# Molecular recognition of a VPS37 domain by a nanobody

The target is a VPS37 C-terminal domain-containing protein from Caenorhabditis, possibly a single domain of it, and the binder is a 120-residue nanobody.

Target sequence: MATQLEAMHMELARMDQELADLEVQLVDAHNDFDEFVGDFIDRGLPIQEGDFPDFLEHVDRIITLKERQNALEDRKAALERRVSDSCLVSPCPRLF

Starting nanobody: QVQLQESGGGLVQAGGSLRLSCAASGSLFNVLFMGWYRQAPGKQRELVAAITSRGVTKYANSVKGRFTISRDNAANTVYLQMNSLKPEDTAVYYCNVLRVSASRELEQYWGQGTQVTVSS

Predicted starting complex, target first:
Amino acid sequence: MATQLEAMHMELARMDQELADLEVQLVDAHNDFDEFVGDFIDRGLPIQEGDFPDFLEHVDRIITLKERQNALEDRKAALERRVSDSCLVSPCPRLF
Amino acid sequence: QVQLQESGGGLVQAGGSLRLSCAASGSLFNVLFMGWYRQAPGKQRELVAAITSRGVTKYANSVKGRFTISRDNAANTVYLQMNSLKPEDTAVYYCNVLRVSASRELEQYWGQGTQVTVSS
Repeated sequence: MATQLEAMHMELARMDQELADLEVQLVDAHNDFDEFVGDFIDRGLPIQEGDFPDFLEHVDRIITLKERQNALEDRKAALERRVSDSCLVSPCPRLF
Repeated sequence: QVQLQESGGGLVQAGGSLRLSCAASGSLFNVLFMGWYRQAPGKQRELVAAITSRGVTKYANSVKGRFTISRDNAANTVYLQMNSLKPEDTAVYYCNVLRVSASRELEQYWGQGTQVTVSS
């Protein structure tokens, strides 16, 4: 029980690190898109169907990263519930 | 479905100012950016300012320092403050929204345009 609880807290910490890494990647993806829009404006032409693949490439990256983040948040919430349920049987140490 | 309505155009003397407004209604989910285009007679329509979903503003070199794009999210309205206007800014100005659908297709929406005329 205590060894399993320690392993759960270690896994929560790993998930937190992965969430932090995903957030950095999301910020980078948005910054890349913002630069792409700026470069596009400097061309001085309206958006045309020929431009759509380049736009969609940035959008797909952002959506994919957001989907990964959401999935990891769901997995983390499930593990947090398991930790909470373990505390109903015995006193839990308080972790930050 | 997004509907866009521009207002604020008109006739102004060189060096003057105008503020354009674009009220957006309908579904605004997954908006990539909102922007202002202009088209002068005999020229292609050009993007002059954009504001991204994160609120980052971008400007064409010809308007940097003179035009300011902003957004009021509560009113779903985008503004273009145009200062130090020149005769070469004379054009029809169009509001534009670029969004992505749930099926990952790009969708563009346009207003009907508002005329800006700058006299020398």

The starting design lies across two helical stretches of the target and the loop between them. Its CDR2 meets the first stretch around H30 and D34, its framework touches I41 and the loop's P46, and its CDR3 follows the second stretch from F52 to E67. CDR1 reaches target residues in all three regions.

All structures and outcomes here are computed, not measured, and changes in binding reflect how a predictive model judges each interface. Residues are numbered sequentially along each chain, without an antibody numbering scheme. Each round makes one mutation in the incumbent, the best design so far, and only improvements are carried forward.

## Round 1: K58F

The binder's K58, in CDR2, rests against target D34 and G38. The predicted outcome of K58F is no real change in binding.

The ring lies on target V37, G38 and I41. New contacts form with the target loop, while binder T52 loses its hydrogen bond to D34, so gains and losses may cancel.

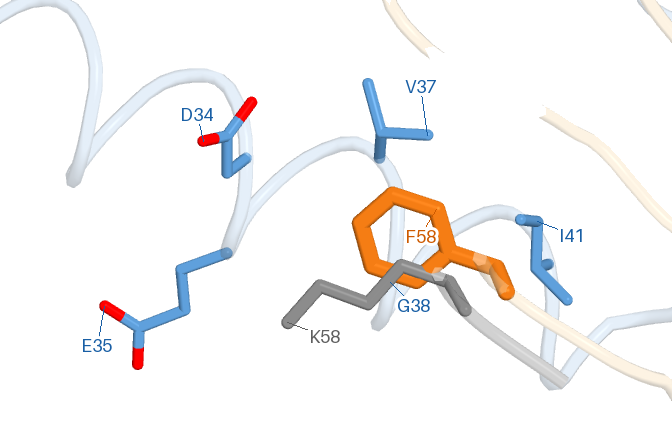
K58F beside target D34, V37, G38 and I41, with the old side chain gray, the new one orange and target residues blue. The close-ups each come from a single predicted structure, whose polar contacts are dashed; a bond that most other predictions lack is treated as absent in the text.

## Round 2: Q108Y

Q108, in the binder's CDR3, only grazes target I47 and F52. The Q108Y variant is predicted to associate less readily than the incumbent.

The model cannot place this variant with confidence, so the cause is unclear. Hydrophobic neighbors do not guarantee room for a ring.

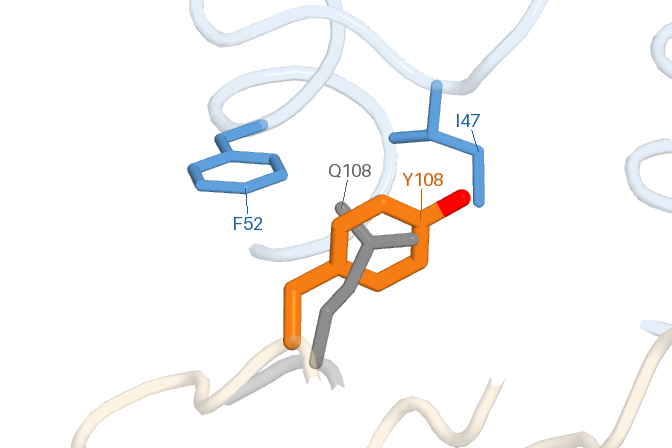
Q108Y with target I47 and F52.

## Round 3: T52N

The binder's T52, in CDR2, hydrogen-bonds to target D34. With T52N, predicted engagement of the target persists essentially unchanged.

Asparagine keeps that bond, which probably makes it an adequate substitute. Binder F33 loses contact with target F55, and binder R54 its bond to N31, at no evident cost.

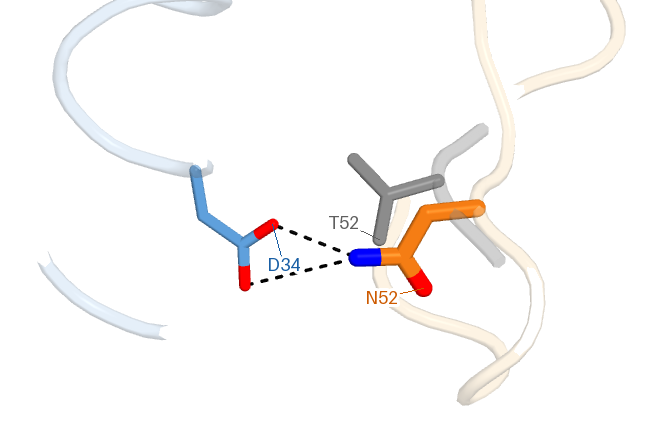
T52N with target D34.

## Round 4: A50K

A50, in the binder's CDR2, makes only glancing contact with target V37 and I41. Carrying A50K, the binder is expected to attach less firmly.

No reliable bound arrangement emerges. A long, charged side chain may be hard to accommodate against these nonpolar residues.

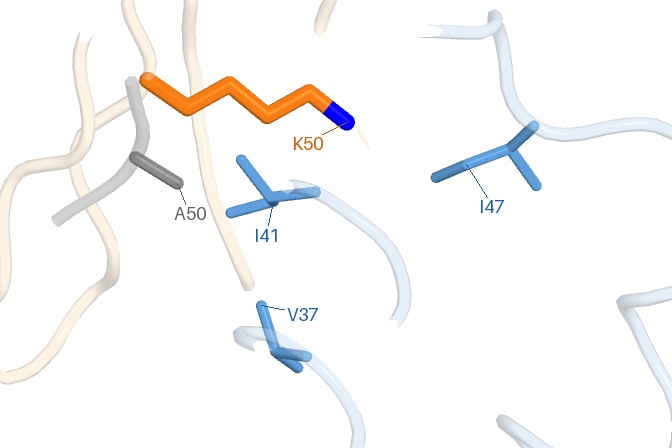
A50K with target V37, I41 and I47.

## Round 5: K58N

K58N shortens and neutralizes the CDR2 lysine that lies against target D34 and G38. The modeled complex suggests that binding stays about the same.

Asparagine touches target I41 instead, and the same neighboring contacts lapse as with T52N. Since lysine, phenylalanine and asparagine fare alike, this position seems permissive in the starting design.

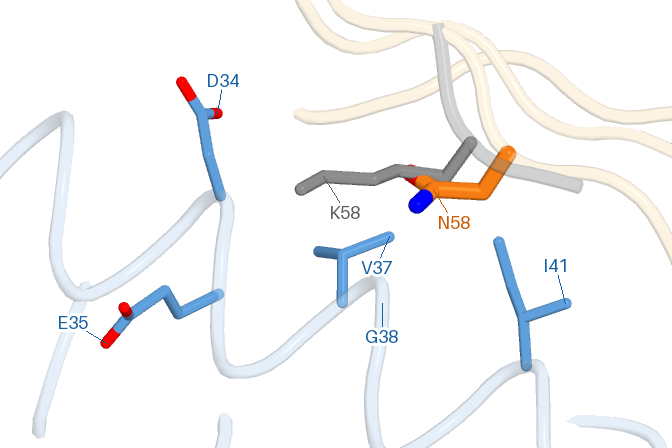
K58N with target D34, V37, G38 and I41.

## Round 6: L32Y

The binder's L32, in CDR1, sits against target F33 and V59. L32Y counts as a large upgrade to predicted binding and becomes the incumbent.

Tyrosine keeps those partners and also reaches target F55 and I63, plausibly filling a hydrophobic surface that leucine only partly covers. Elsewhere, binder F33 gains target V37, binder T52 meets target F33, and framework Y37 hydrogen-bonds to the backbone of target I47.

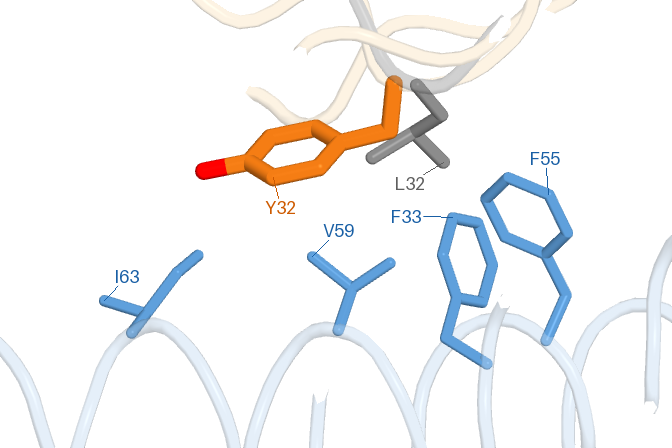
L32Y with target F33, F55, V59 and I63.

## Round 7: V100A

V100, in the binder's CDR3, nestles against target L56 and V59. The computed outcome of V100A is a loss of binding.

Alanine scarcely reaches V59 and I63, and binder Y32 loses target F55. A new hydrogen bond from binder R104 to target T64 does not compensate. Valine's branches probably help complete the nonpolar packing.

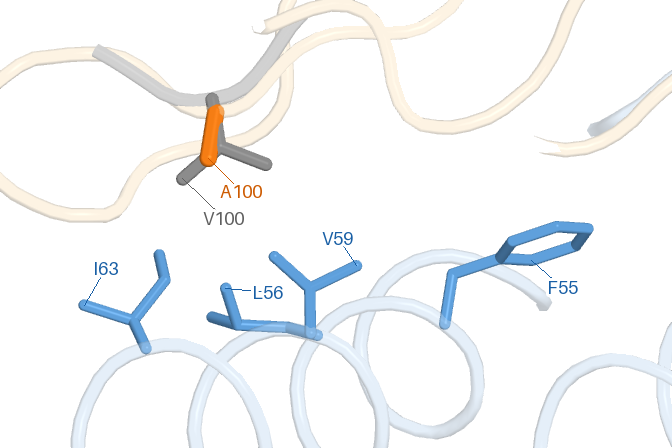
V100A with target F55, L56, V59 and I63.

## Round 8: T52S

In the incumbent, binder T52 leans on target F33 and V37. The T52S variant is predicted to associate less readily.

Serine keeps only a faint contact with target D34. Given that asparagine was tolerated earlier, a plausible reading is that this position needs enough side chain to either pack or hydrogen-bond, and serine does neither well.

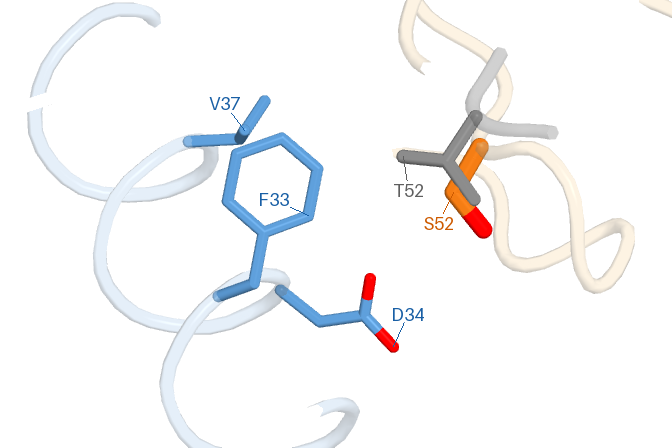
T52S with target F33, D34 and V37.

## Round 9: Y32F

Y32F removes the hydroxyl from the CDR1 ring that spans target F33, F55, V59 and I63. Predicted engagement wanes.

Phenylalanine retains all but F55, and binder Y37 loses its bond to the I47 backbone. The hydroxyl has no identified hydrogen-bond partner on the target, so it may contribute by adding reach or positioning the ring.

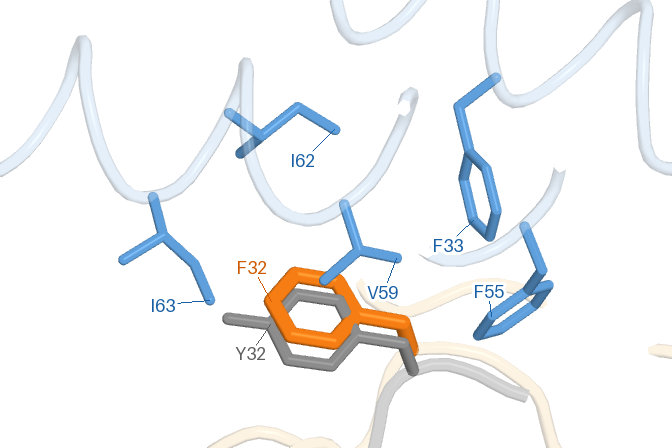
Y32F with target F33, F55, V59 and I63.

## Round 10: L106I

L106, in the binder's CDR3, lies against target F52, F55 and L56. Carrying L106I, the binder is expected to attach more firmly, and this variant takes over as incumbent, with Y32 retained.

Isoleucine touches the same residues, so the contacts do not explain the gain. Branching closer to the backbone may give a snugger fit.

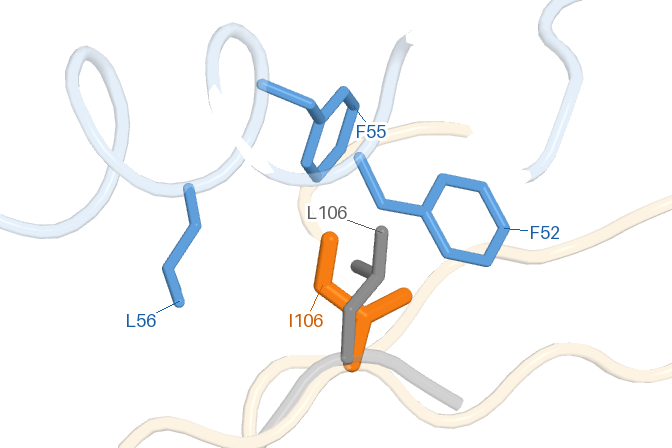
L106I with target F52, F55 and L56.

## Round 11: R54L

The binder's R54, in CDR2, rests on target H30, hydrogen-bonds to N31 and forms a salt bridge with D34. The modeled complex suggests that R54L leaves binding about where it was.

Leucine keeps only the H30 contact. The polar interactions apparently add little, perhaps because water competes for them at this end of the site.

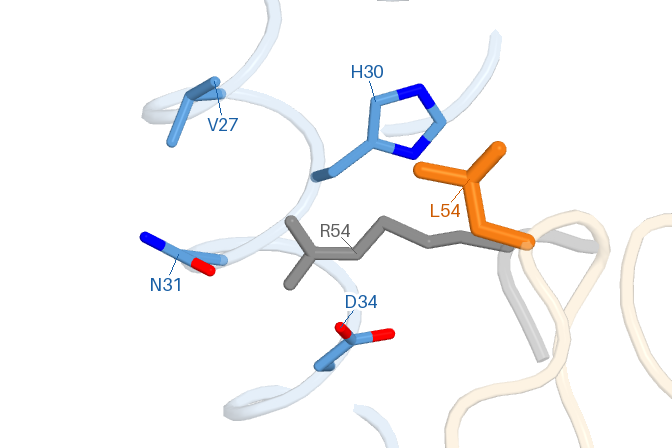
R54L with target H30, N31 and D34.

## Round 12: Y59S

Y59, in the binder's CDR2, just brushes target I41. Y59S is an upgrade to predicted binding, and it joins Y32 and I106 in the incumbent.

Serine itself only skims I41 and D42. However, framework residues E46 and L47 now meet target G44, with L47 making a backbone-to-backbone hydrogen bond. The benefit is probably indirect, with the smaller residue letting the framework settle against the target loop.

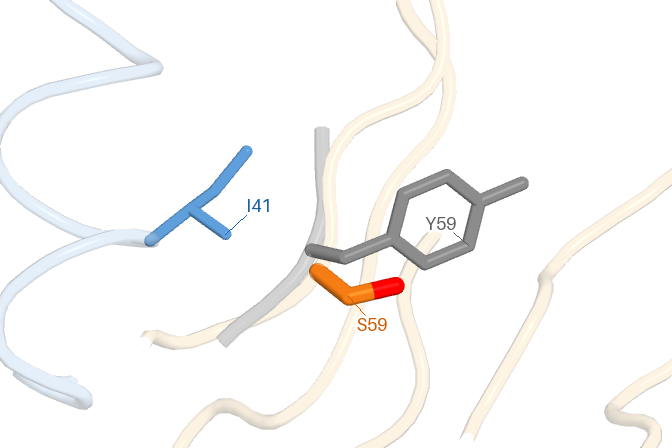
Y59S with target I41.

## Round 13: I106S

I106S places a small polar residue where CDR3 covers target F52, F55 and L56. The predicted outcome is a large loss of binding.

Serine holds only F55. Farther away, binder K58 and N61 lose the salt bridge and hydrogen bond they make with target D42 in the incumbent. Leucine and isoleucine both cover the whole patch, so nonpolar bulk seems to be the requirement.

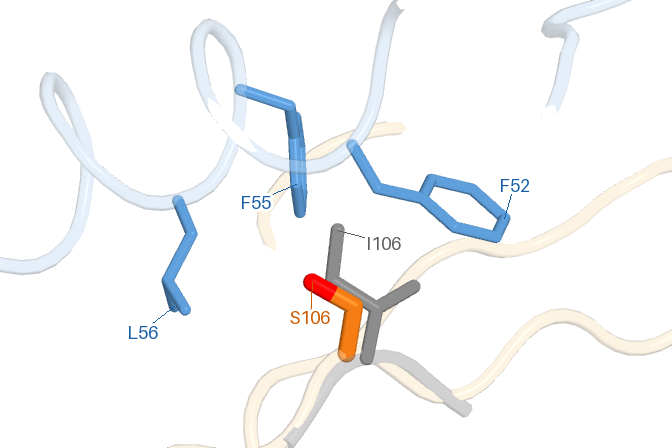
I106S with target F52, F55 and L56.

## Round 14: V56L

The binder's V56, in CDR2, lies against target D34. The V56L variant is predicted to associate about as readily as the incumbent.

Leucine makes the same contact. An aspartate offers little nonpolar surface, so the extra carbon probably has nothing more to bury.

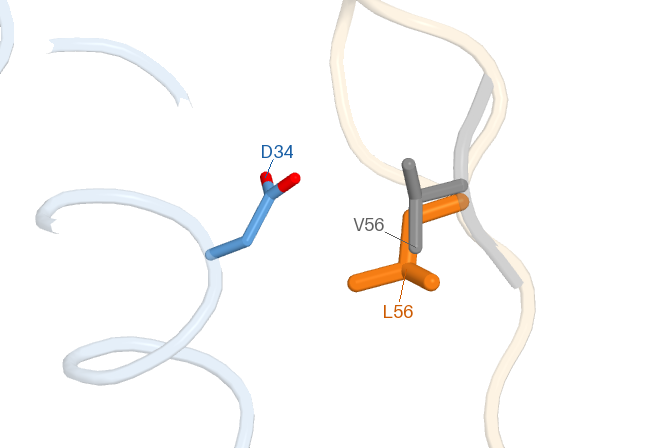
V56L with target D34.

## Round 15: Y32V

Y32V puts a short, branched residue in place of the CDR1 ring that contacts target F33, F55, V59 and I63. Predicted engagement falls sharply.

Valine reaches only V59, and binder T52 loses target F33. Hydrophobic character alone appears insufficient without the length to bridge the helices.

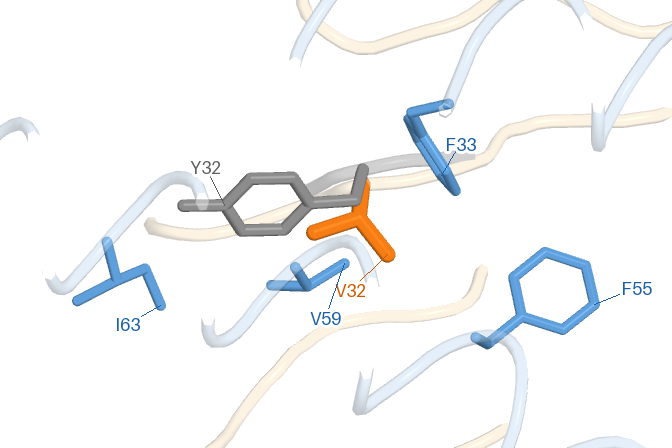
Y32V with target F33, F55, V59 and I63.

## Round 16: L98F

L98, in the binder's CDR3, sits against target F52 and F55. Carrying L98F, the binder is expected to attach far less firmly.

The ring keeps both partners and adds target I47, yet binder L47 loses its packing on G44, and binder K58 and N61 their polar links to D42. The added bulk may wedge the surfaces out of register, costing more than the new contact brings.

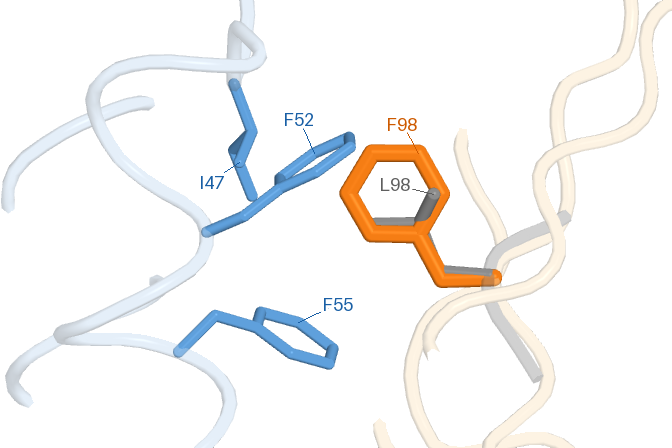
L98F with target I47, F52 and F55.

## Round 17: Y32L

Y32L restores the starting residue where tyrosine touches target F33, F55, V59 and I63. The modeled complex suggests that this greatly loosens binding.

Leucine again reaches only F33 and V59, and framework contacts with target F40 and G44 lapse. The mutations at binder positions 59 and 106 evidently cannot stand in for tyrosine's wider coverage.

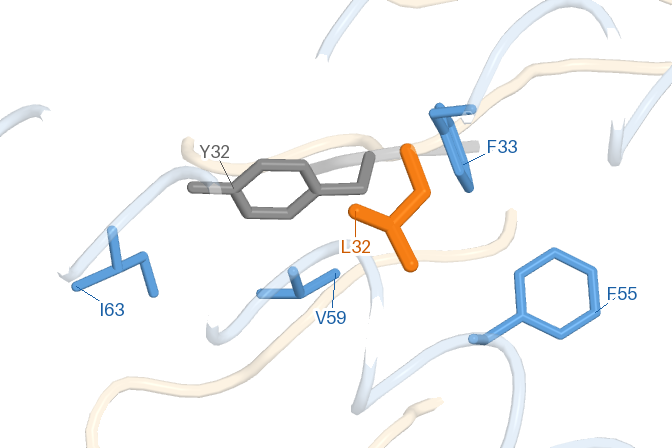
Y32L with target F33, F55, V59 and I63.

## Round 18: R54Y

R54Y replaces the CDR2 arginine that engages target H30, N31 and D34. It counts as a neutral mutation for predicted binding.

Tyrosine, like leucine, retains only H30. That contact may be all this position needs to supply, although no variant tests its removal.

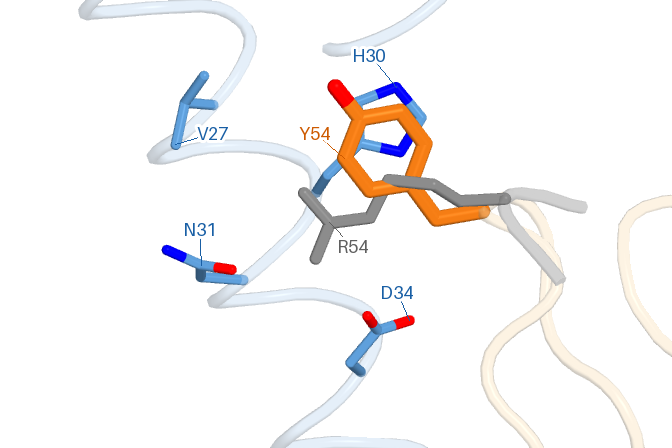
R54Y with target H30, N31 and D34.

## Round 19: R104G

R104, in the binder's CDR3, forms salt bridges with target D60 and E67 and lies along I63. The computed outcome of R104G is a large loss of binding.

Glycine only grazes target L56, and the distant polar links to D42 also disappear. Arginine seems well suited to a hydrophobic residue flanked by acids. Glycine removes charge and packing together while adding flexibility, so their shares cannot be separated.

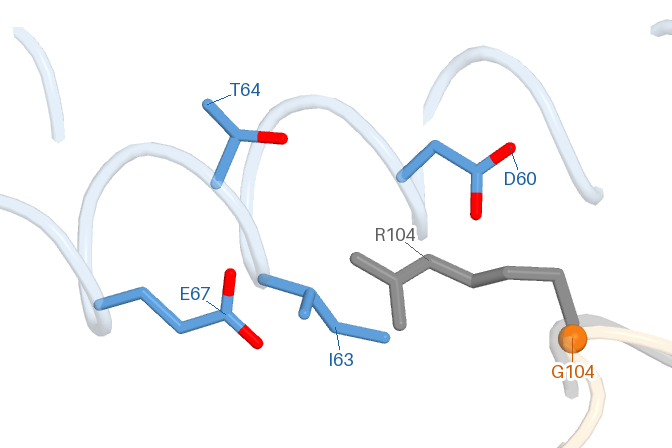
R104G with target D60, I63 and E67.

## What the target wants

The best design combines L32Y, Y59S and L106I. Its modeled interface is confident, and its predicted binding is far better than that of the start.

Final nanobody: QVQLQESGGGLVQAGGSLRLSCAASGSLFNVYFMGWYRQAPGKQRELVAAITSRGVTKSANSVKGRFTISRDNAANTVYLQMNSLKPEDTAVYYCNVLRVSASREIEQYWGQGTQVTVSS

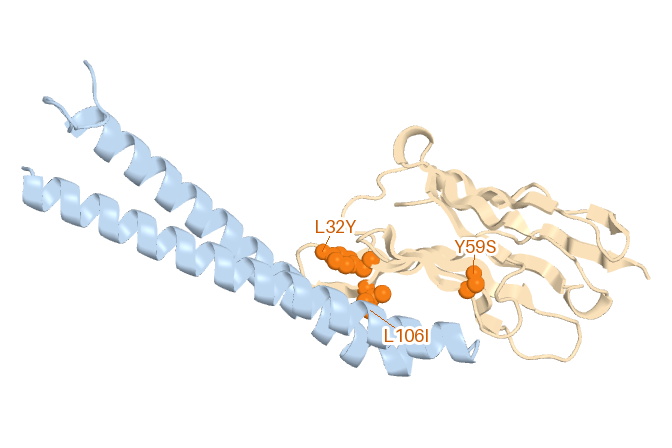
The whole final complex, with the target pale blue, the binder pale orange and the side chains that differ from the start as orange spheres.

The predictions favor well-fitted coverage of the hydrophobic surface formed by target F33, F52, F55, L56, V59 and I63. On the binder, that means tyrosine at 32, ahead of phenylalanine, leucine or valine, along with leucine at 98, valine at 100 and isoleucine at 106. They also favor arginine at 104, facing target D60 and E67, and serine at 59, which appears to let the framework approach target G44. Binder positions 54 and 56 tolerate the replacements tried, as does 58 in the starting design, while 52 accepts threonine or, in that same design, asparagine.

The predictions disfavor trimming binder positions 52, 100, 104 or 106 to very small residues, and equally disfavor lysine at 50, phenylalanine at 98 and tyrosine at 108. In these models, added bulk pays where it spans the target's hydrophobic surface while preserving the neighboring contacts.